Client: A tyrosine on one of the target's helices lies against my 90-residue minibinder. What surrounds it?

The target is a RelA/SpoT domain-containing protein from Xanthomonadaceae: MQAMPIITNWRAAHAYPLNTFQSTLRMKLSALGMPVPKSVVGQRLKRLPSIVSKLQRFDTMSLDRMQDIAGLRAVVSSMRRLRMLREAYENKSRFSHELRSIHDYVMTPKDDGYRSIHLVYRYENSKVPGYNGLHVELQFRTQVQHAWATAVETVDTFFNQAIKAGRADRRWGEFFQLASAAFASIEQTPVHDQLRSETESSIRERLFRAEADLNVLMRLKGIIVAADKIHGMGKSPTGYHLIVLDTSRRVLNIKSFSNDQLEAATEAYSLEEYRAAQGQSIDPVLVAGGSVEQLRQTYPNYFLDATIFLNYLRYICNFERRGRGLAIRDAEYRRGFARPRSR

The starting binder is: MLFERLDAVLDRLASLDDVEVEPVFGPDVIWIEVVSDDGRRWQEIEIYEDGTLDVELFELSDDGLRYRRLASFSASSASSPDFELPLPRR

The two are predicted to dock like this:
């Protein structure tokens, strides 16, 4: 009981260091030729339940040692830009805060294919010492590294966290590992250990086959459009959503149910699953509205980020030249709302 | 098709020594970054559907904390005399 006011106050205290770190980050990005919108900066404060859960899960964890309560993310366009930003932080003589750790998951990708650079700083300022000891985590990503992470979370939301999903498919993990390796090859960075012995050509061919097996272009496009439509319904996305992707007609249908209609939603799902089992080209998914909202809160640009992921995938797999059906339309890759470069 | 135009520019750039070349796929735009071996100069080449290119050349300050634009121009194609490639550092 008494611990909650302490935890709440400790979390809230991170707002000041977080804001000062964000200001520094934006200034460095601008000075390096990466002002908004050529870069994206995001803030995160860990939710109170997640803090409590982590403290309960790890007996040796104390609140003042938890390093992921406050975070910033910088997404930049390329590896060149990422290296410039990292060097600006490592070689900065006037940044007084203590660098506690660096985790370079670009040079040493995680087993699941995650790539990013994480720096953890401890706030230290003799002129404003009341916040000393608080940690801020900086995550630096390229656009494609972030797009990959967004795609993973989107698929997880709609297939791993779904109440019901038409086909459980364990090949998503392999698909994302292959995609990460192919993206690392484009960025000329190391491929994670499980695929290090593979040639780039072999990785691309395996990725093409994994995409065909999962129908990633159609399914990922469908669920990001579904997430966007659910979000745009205006009310808090509570309750349940039955999503039916009709792959033969390339049509997306969403039926929404209130919180007290789970049984009706489950029956509607079962009917669509039966139709799929009878040979209809449909892929039904039943998701909780809260899961879709959490995706939006964690990845507010998920639609654009997933589009970037799909653009890389289309190029790498050369779908147009292989006669493998373009997912939804050719026009998805066109010059659109991107601002002209400094002219 | 933009991917075909991208590949044409990448093929042209493949003859260059002492540079690193990275394509970047945004949601609505493709560009290529061409970076000198020392990392101090780079070119950003935006590719349009009609085959034209917008090119910017940049240089990183000695302290590595700032940049400046050295040139900005458009070219009719990758084979046009208007299209300049990054020079080796000297």
């Amino acid at each position: 009981m008494q611990a909650m006011p302490i935890i709440t106050n400790w979390r809230a205290a991170h707002a000041y260091p977080l804001n000062t770190f964000q200001s520094t980050l934006r200034m460095k990005l601008s000075a390096l030729g990466m002002p908004v919108p050529k870069s994206v900066v995001g803030q995160r404060l860990k939710r109170l339940p997640s803090i409590v859960s982590k403290l309960q899960r790890f007996d040796t964890m104390s609140l003042d040692r938890m390093q992921d309560i406050a975070g910033l993310r910088a997404v930049v366009s390329s590896m060149r830009r990422l290296r410039m930003l990292r060097e600006a932080y490592e070689n900065k003589s006037r940044f007084s805060h203590e660098l506690r750790s660096i985790h370079d998951y670009v040079m040493t990708p995680k087993d699941d294919g995650y790539r990013s650079i994480h720096l953890v700083y401890r706030y230290e300022n003799s002129k404003v010492p009341g916040y000393n000891g608080l940690h801020v985590e900086l995550q630096f990503r390229t656009q494609v590294q972030h797009a990959w992470a967004t795609a993973v979370e989107t698929v997880d939301t709609f297939f791993n966290q779904a109440i019901k999903a038409g086909r459980a498919d364990r090949r998503w993990g392999e698909f994302f590992q292959l995609a990460s390796a192919a993206f690392a090859s484009i960025e000329q960075t190391p491929v994670h250990d499980q695929l290090r012995s593979e040639t780039e050509s072999s990785i691309r061919e395996r990725l093409f086959r994994a995409e065909a097996d999962l129908n990633v272009l159609m399914r990922l496009k469908g669920i990001i459009v579904a997430a966007d439509k659910i979000h745009g319904m205006g009310k808090s996305p509570t309750g349940y959503h039955l999503i039916v992707l009709d792959t033969s007609r390339r049509v997306l249908n969403i039926k929404s149910f209130s919180n007290d209609q789970l049984e009706a939603a489950t029956e509607a799902y079962s009917l669509e699953e039966y139709r799929a089992a009878q040979g209809q080209s449909i892929d039904p998914v039943l998701v909780a509205g809260g899961s879709v909202e959490q995706l939006r809160q964690t990845y507010p640009n998920y639609f654009l980020d997933a589009t970037i992921f799909l653009n890389y995938l289309r190029y790498i797999c050369n779908f147009e030249r292989r006669g493998r059906g373009l997912a939804i339309r050719d026009a998805e890759y066109r010059r659109g709302f991107a601002r002209p470069r400094s002219r | 098709m933009l991917f075909e135009r991208l590949d044409a520019v990448l093929d042209r750039l493949a003859s260059l020594d002492d540079v690193e070349v990275e394509p970047v796929f945004g949601p609505d735009v493709i560009w290529i970054e061409v970076v000198s071996d020392d990392g101090r100069r780079w070119q950003e080449i935006e590719i349009y559907e009609d085959g034209t290119l917008d090119v910017e050349l940049f240089e990183l300050s000695d302290d590595g904390l700032r940049y400046r634009r050295l040139a900005s121009f458009s070219a009719s194609s990758a084979s046009s005399p208007d299209f300049e490639l990054p020079l080796p550092r000297r």

Consultant: That is target Tyr315, met by Phe3, Leu6 and Asp7 of the binder's first helix and Phe25 of its first strand. Further along, binder Glu33 and Glu44 pair with target Arg81. All structures and outcomes here come from computation, not from experiment. Each design is built on, and compared with, the best so far, the incumbent.

Client: If D28R/E49A/E56K were made, would binding suffer?

Consultant: Yes, it is predicted to suffer badly. Binder Asp28 only grazes the target loop from Arg335 to Ala338, Glu56 grazes target Ser342, and Glu49 has no lasting contact, yet the variant cannot be placed reliably. The added positive charge may suit this arginine-rich site poorly.

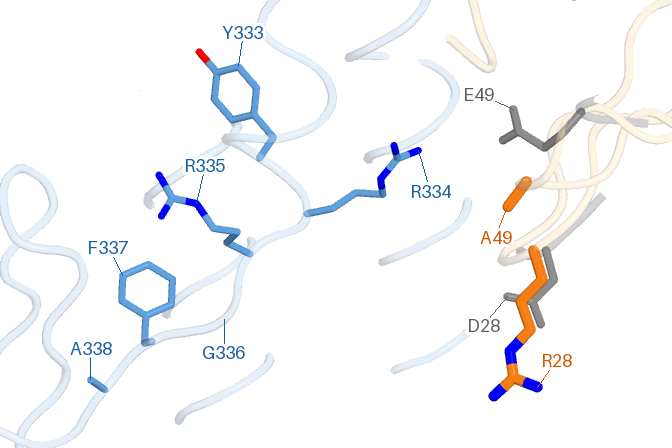
D28R/E49A by target Tyr333 to Ala338, with old side chains gray, new ones orange and target residues blue. Only one of the repeated predictions is pictured each time, with dashes for its possible hydrogen bonds; the text counts only contacts that most of the models share.

Client: Suppose I swap in F25V/I30L/E46Y. Is that an upgrade?

Consultant: No, a predicted downgrade. Binder Val25 keeps the backbone hydrogen bond to target Tyr312 but no longer reaches Tyr315 as the phenylalanine does. Binder Leu30 and Tyr46 make no steady contact, and the pose moves. Losing the ring may matter, though it isn't tested alone.

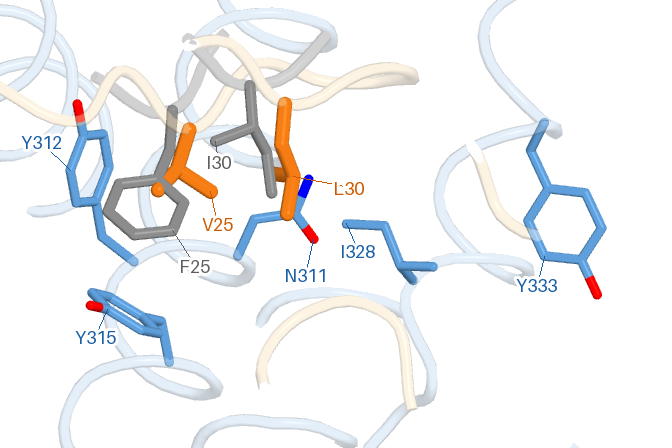
F25V/I30L by target Asn311, Tyr312 and Tyr315.

Client: After E49R/D54N/L65M, does binding go down?

Consultant: Yes, predicted binding falls steeply, with no dependable pose. Of the three binder residues, only Leu65 has a steady contact, with target Ala88. The contacts explain little, but the binder again becomes more positive.

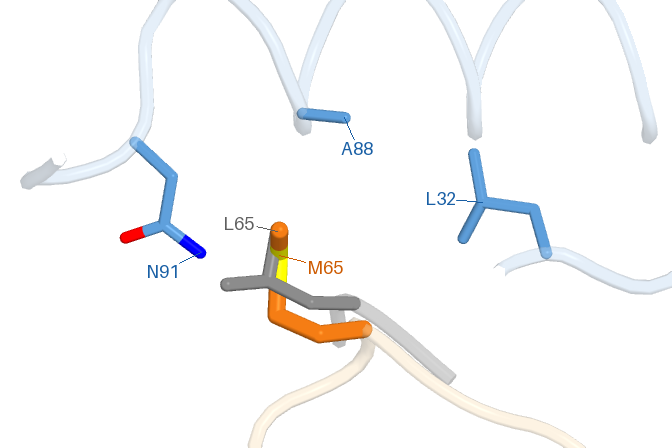
L65M by target Leu32, Ala88 and Asn91.

Client: So if I introduce L65R alone, does binding drop?

Consultant: No, it is expected to hold steady. This binder loop residue leaves target Ala88 to lie against Arg94, despite their like charges. Elsewhere, binder Glu44 gains a salt bridge to target Lys38 while binder Trp42 loses target Met84. Gains and losses seem to cancel, and the incumbent stays.

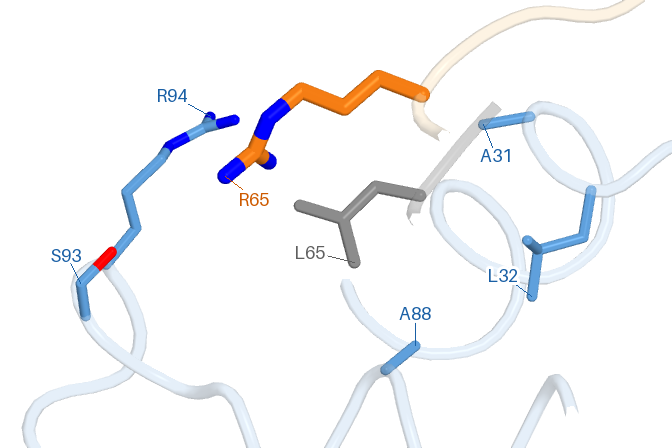
L65R by target Ala88 and Arg94.

Client: What would you anticipate from P27D/L65F/A75S?

Consultant: A large predicted decline, with no trustworthy placement. Binder Pro27 rests its loop against target Leu304 and Ile308, where a short, charged aspartate may fit poorly. The other two mutations could contribute.

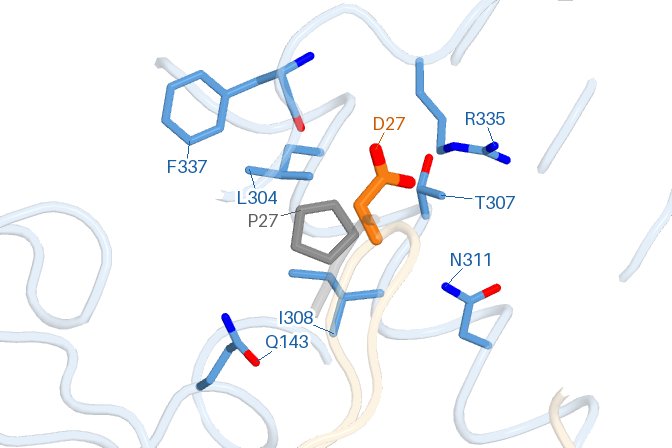
P27D by target Leu304, Ile308 and Asn311.

Client: If L6E were made, would binding suffer?

Consultant: Yes, severely in the prediction, which finds no convincing pose. Leu6, on the binder's first helix, sits against target Tyr315. This mutation stands alone, so the loss belongs to it, probably because a charge replaces a nonpolar contact with the ring.

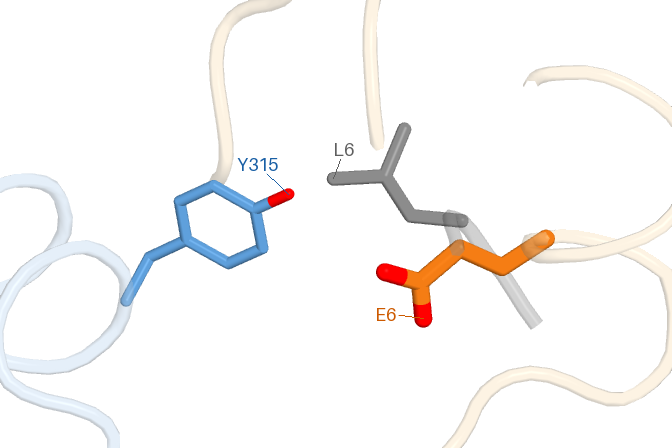
L6E by target Tyr315, with the variant laid onto the earlier pose.

Client: Would swapping in L2V/V24M/V35E be an upgrade?

Consultant: No, a major computed downgrade, and the placement becomes uncertain. Binder Leu2 has no steady contact, Val24 skims target Ser77, Ser78, Gln143 and Tyr312, and Val35 leans on target Arg80. Methionine might crowd the space at 24, but the contacts don't settle the cause.

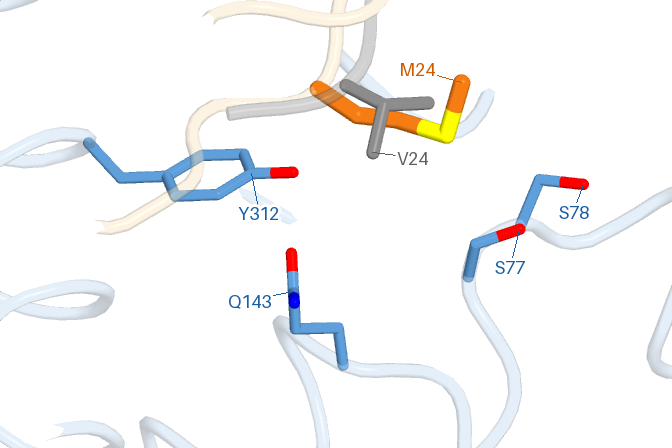
V24M by target Ser77, Ser78, Gln143 and Tyr312.

Client: After the V35Y mutation, does binding go down?

Consultant: No, predicted binding goes up. On the binder's second strand, valine touches target Arg80, whereas tyrosine lies against both Arg80 and Arg81 and hydrogen-bonds to the latter. An aromatic ring with a polar tip plausibly suits these arginines. The pose also adjusts, and binder Glu20 gains a salt bridge to target Arg80. This becomes the incumbent.

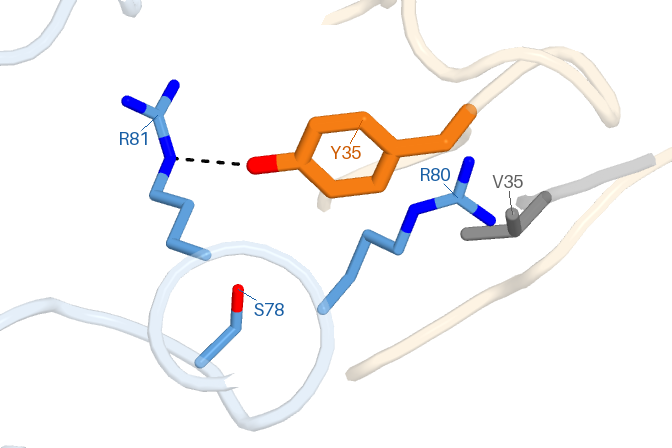
V35Y by target Ser78, Arg80 and Arg81.

Client: So if I introduce F3I/L6I/D7M, does binding drop?

Consultant: Yes, it is modelled to drop sharply. In the binder's helix, Phe3 and Leu6 both press on target Tyr315, and neither isoleucine does. Binder Met7 touches target Tyr315, Phe319 and Arg322 but lacks the aspartate's hydrogen bond to the tyrosine. A looser hold on that ring is the likely cost.

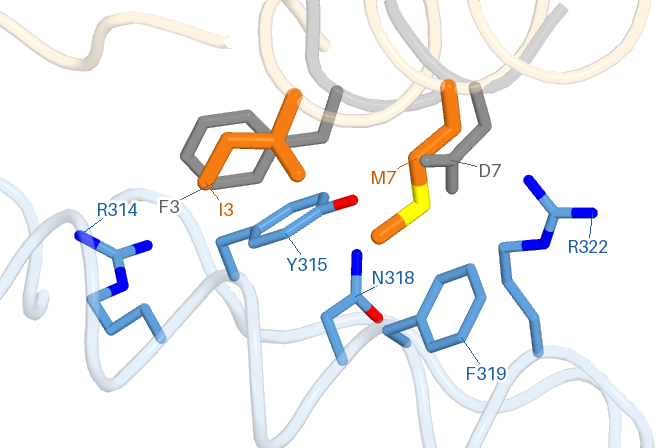
F3I/D7M by target Arg314, Tyr315 and Arg322, with the old binder laid onto the new pose.

Client: If you tried P27A/E33D/Y35T, what would you expect?

Consultant: A predicted improvement, although each position loses contacts. Binder Ala27 only brushes target Leu304 and Ile308. Binder Asp33 keeps its hydrogen bond to target Ser78 and Thr35 stays against target Arg80, but both let go of Arg81. The gain may come from a shifted pose, in which binder Leu2 and Phe3 reach target Phe337 and binder Glu4 meets target Arg322. All three mutations carry forward.

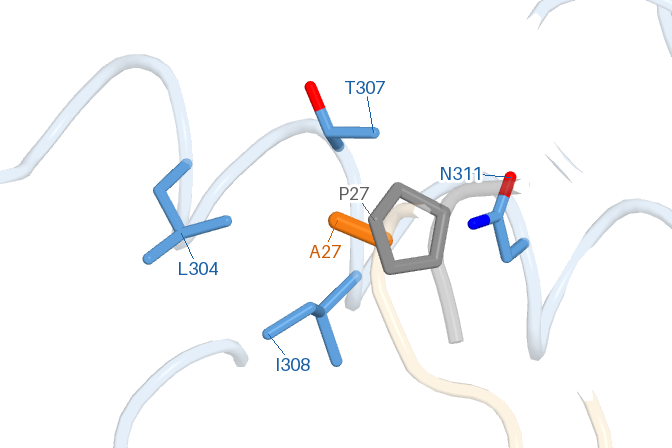
P27A by target Leu304, Thr307, Ile308 and Asn311.

Client: If E20K/D28E/D33K were made, would binding suffer?

Consultant: Yes, a heavy loss is predicted, with no reliable pose. Binder Glu20 forms a salt bridge with target Arg83, and binder Asp33 bonds to target Ser78, so lysines there probably face repulsion from nearby arginines. Binder Asp28's backbone bond to target Gly336 may also be disturbed.

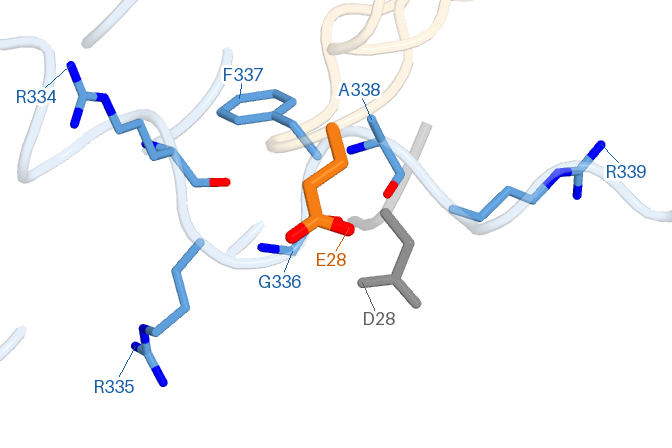
D28E by target Arg334 to Arg339, with the variant laid onto the earlier pose.

Client: Suppose I swap in L2F/V24T/E46N. An upgrade?

Consultant: No, a steep predicted downgrade, leaving the pose unresolved. Binder Leu2 nestles against target Tyr333 and Phe337, while binder Val24 makes only glancing contact. Binder Glu46 pairs with target Arg339, a salt bridge that neutral asparagine cannot make, which is one possible cause.

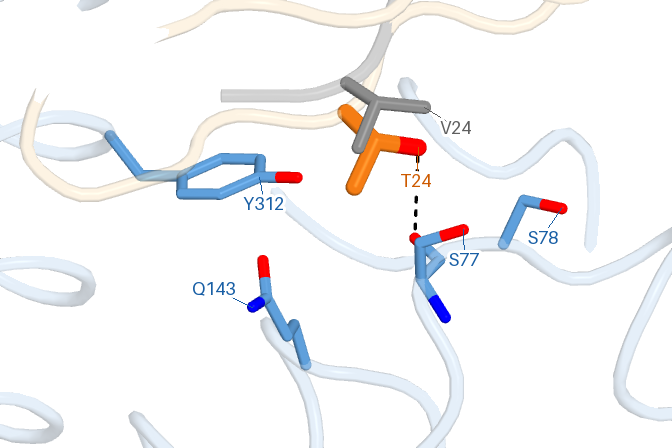
V24T by target Ser77, Ser78, Gln143 and Tyr312.

Client: After F25Y/I30V/E46W, does binding go down?

Consultant: Yes, far down in the prediction, without a credible placement. Binder Phe25 lies against target Tyr312 and Tyr315, and binder Ile30 against target Phe337. An added hydroxyl or a shorter side chain may spoil those fits, and the acid facing target Arg339 is again removed.

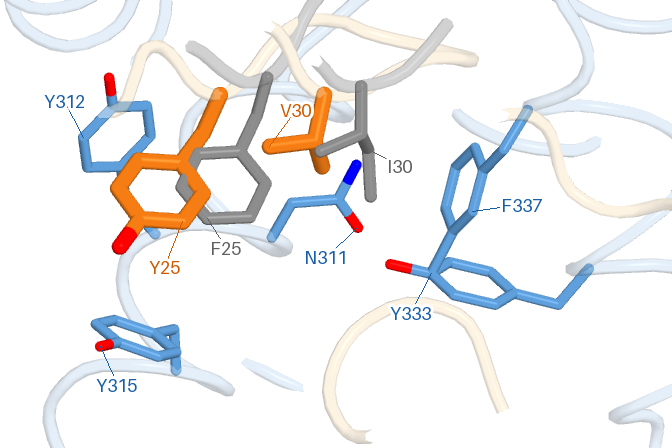
F25Y/I30V by target Tyr312, Tyr315 and Phe337.

Client: So if I introduce F3M/D28E/R66I, does binding drop?

Consultant: Yes, computed binding drops greatly, and no firm pose emerges. Binder Phe3 touches target Arg314, Tyr315, Asn318, Tyr333 and Phe337, a niche that flexible methionine may fill poorly. Binder Arg66 hardly reaches the target, but D28E appears in a second losing design and could share the blame.

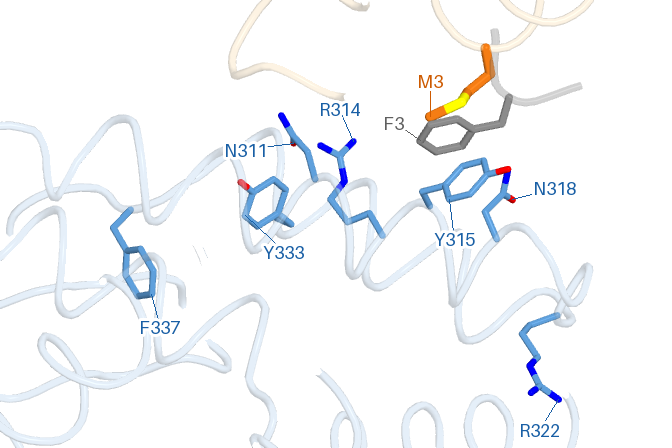
F3M by target Arg314, Tyr315, Tyr333 and Phe337.

Client: What outcome would you anticipate for D33E/W42F/L65G?

Consultant: A large predicted decline. Binder Glu33 regains the salt bridge to target Arg81, but Phe42 trades the tryptophan's contacts with target Arg80 and Met84 for Arg81, and Gly65 loses target Ala88. The pose shifts, taking binder Leu2 and Phe3 off target Phe337. The restored bridge apparently cannot offset those losses.

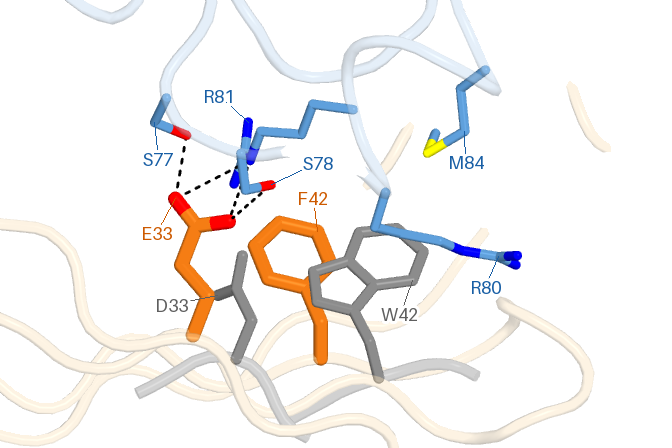
D33E/W42F by target Ser78, Arg80, Arg81 and Met84.

Client: If E20Q/A27E/Y67P were made, would binding suffer?

Consultant: No, it is actually predicted to improve. Binder Gln20 holds target Arg83 by a hydrogen bond in place of a salt bridge. Where alanine only brushes the surface, binder Glu27 rests on target Leu304, with backbone hydrogen bonds to Asn311 and Arg334. Binder Pro67 keeps target Leu32 but loses Gly33. Firmer anchoring at 27 may explain the gain, though no mutation is isolated. All three are kept.

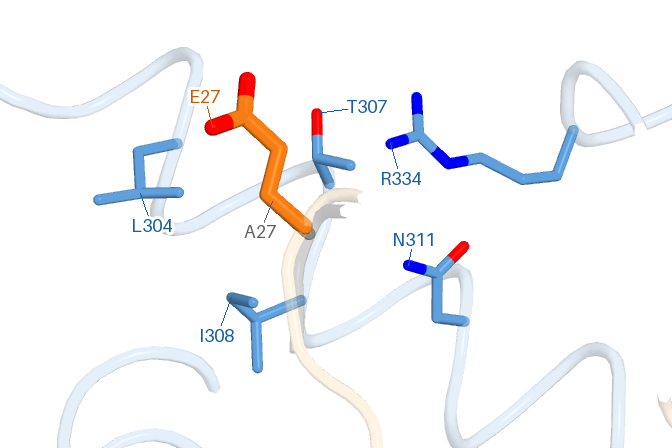
A27E by target Leu304, Asn311 and Arg334.

Client: Which design is best overall?

Consultant: That last one, predicted to bind far better than the start, from which it differs by E20Q/P27E/E33D/V35T/Y67P.

Its sequence is: MLFERLDAVLDRLASLDDVQVEPVFGEDVIWIDVTSDDGRRWQEIEIYEDGTLDVELFELSDDGLRPRRLASFSASSASSPDFELPLPRR

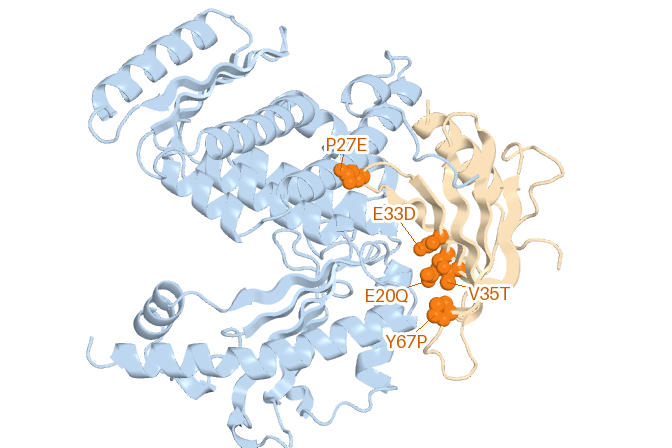
The final complex, target pale blue and binder pale orange, with side chains that differ from the start as orange spheres.

Client: What does this target want from a binder?

Consultant: The predictions favor surrounding target Tyr315 with the binder's nonpolar Phe3, Leu6 and Phe25 and hydrogen-bonding Asp7, with the cleanest evidence for Leu6. Alongside, binder residues 25 to 27 make backbone hydrogen bonds to target Tyr312 and Asn311.

They also favor acids facing the target's arginines: binder Asp33 and Glu44 at Arg80, Glu44 also at Arg81, Glu46 at Arg339, and Asp54 at Arg341. Binder Trp42 supplies a broad ring against target Met84. Binder position 20 accepts a neutral hydrogen-bonding side chain, and 35 does well with tyrosine, or with threonine in combination with other mutations.

They disfavor glutamate at binder position 6 and, judging from combined mutations, replacing the phenylalanines at 3 and 25, removing Glu46, or turning acids into bases. Judge each mutation by the whole interface, since losing a local contact can accompany a better predicted fit.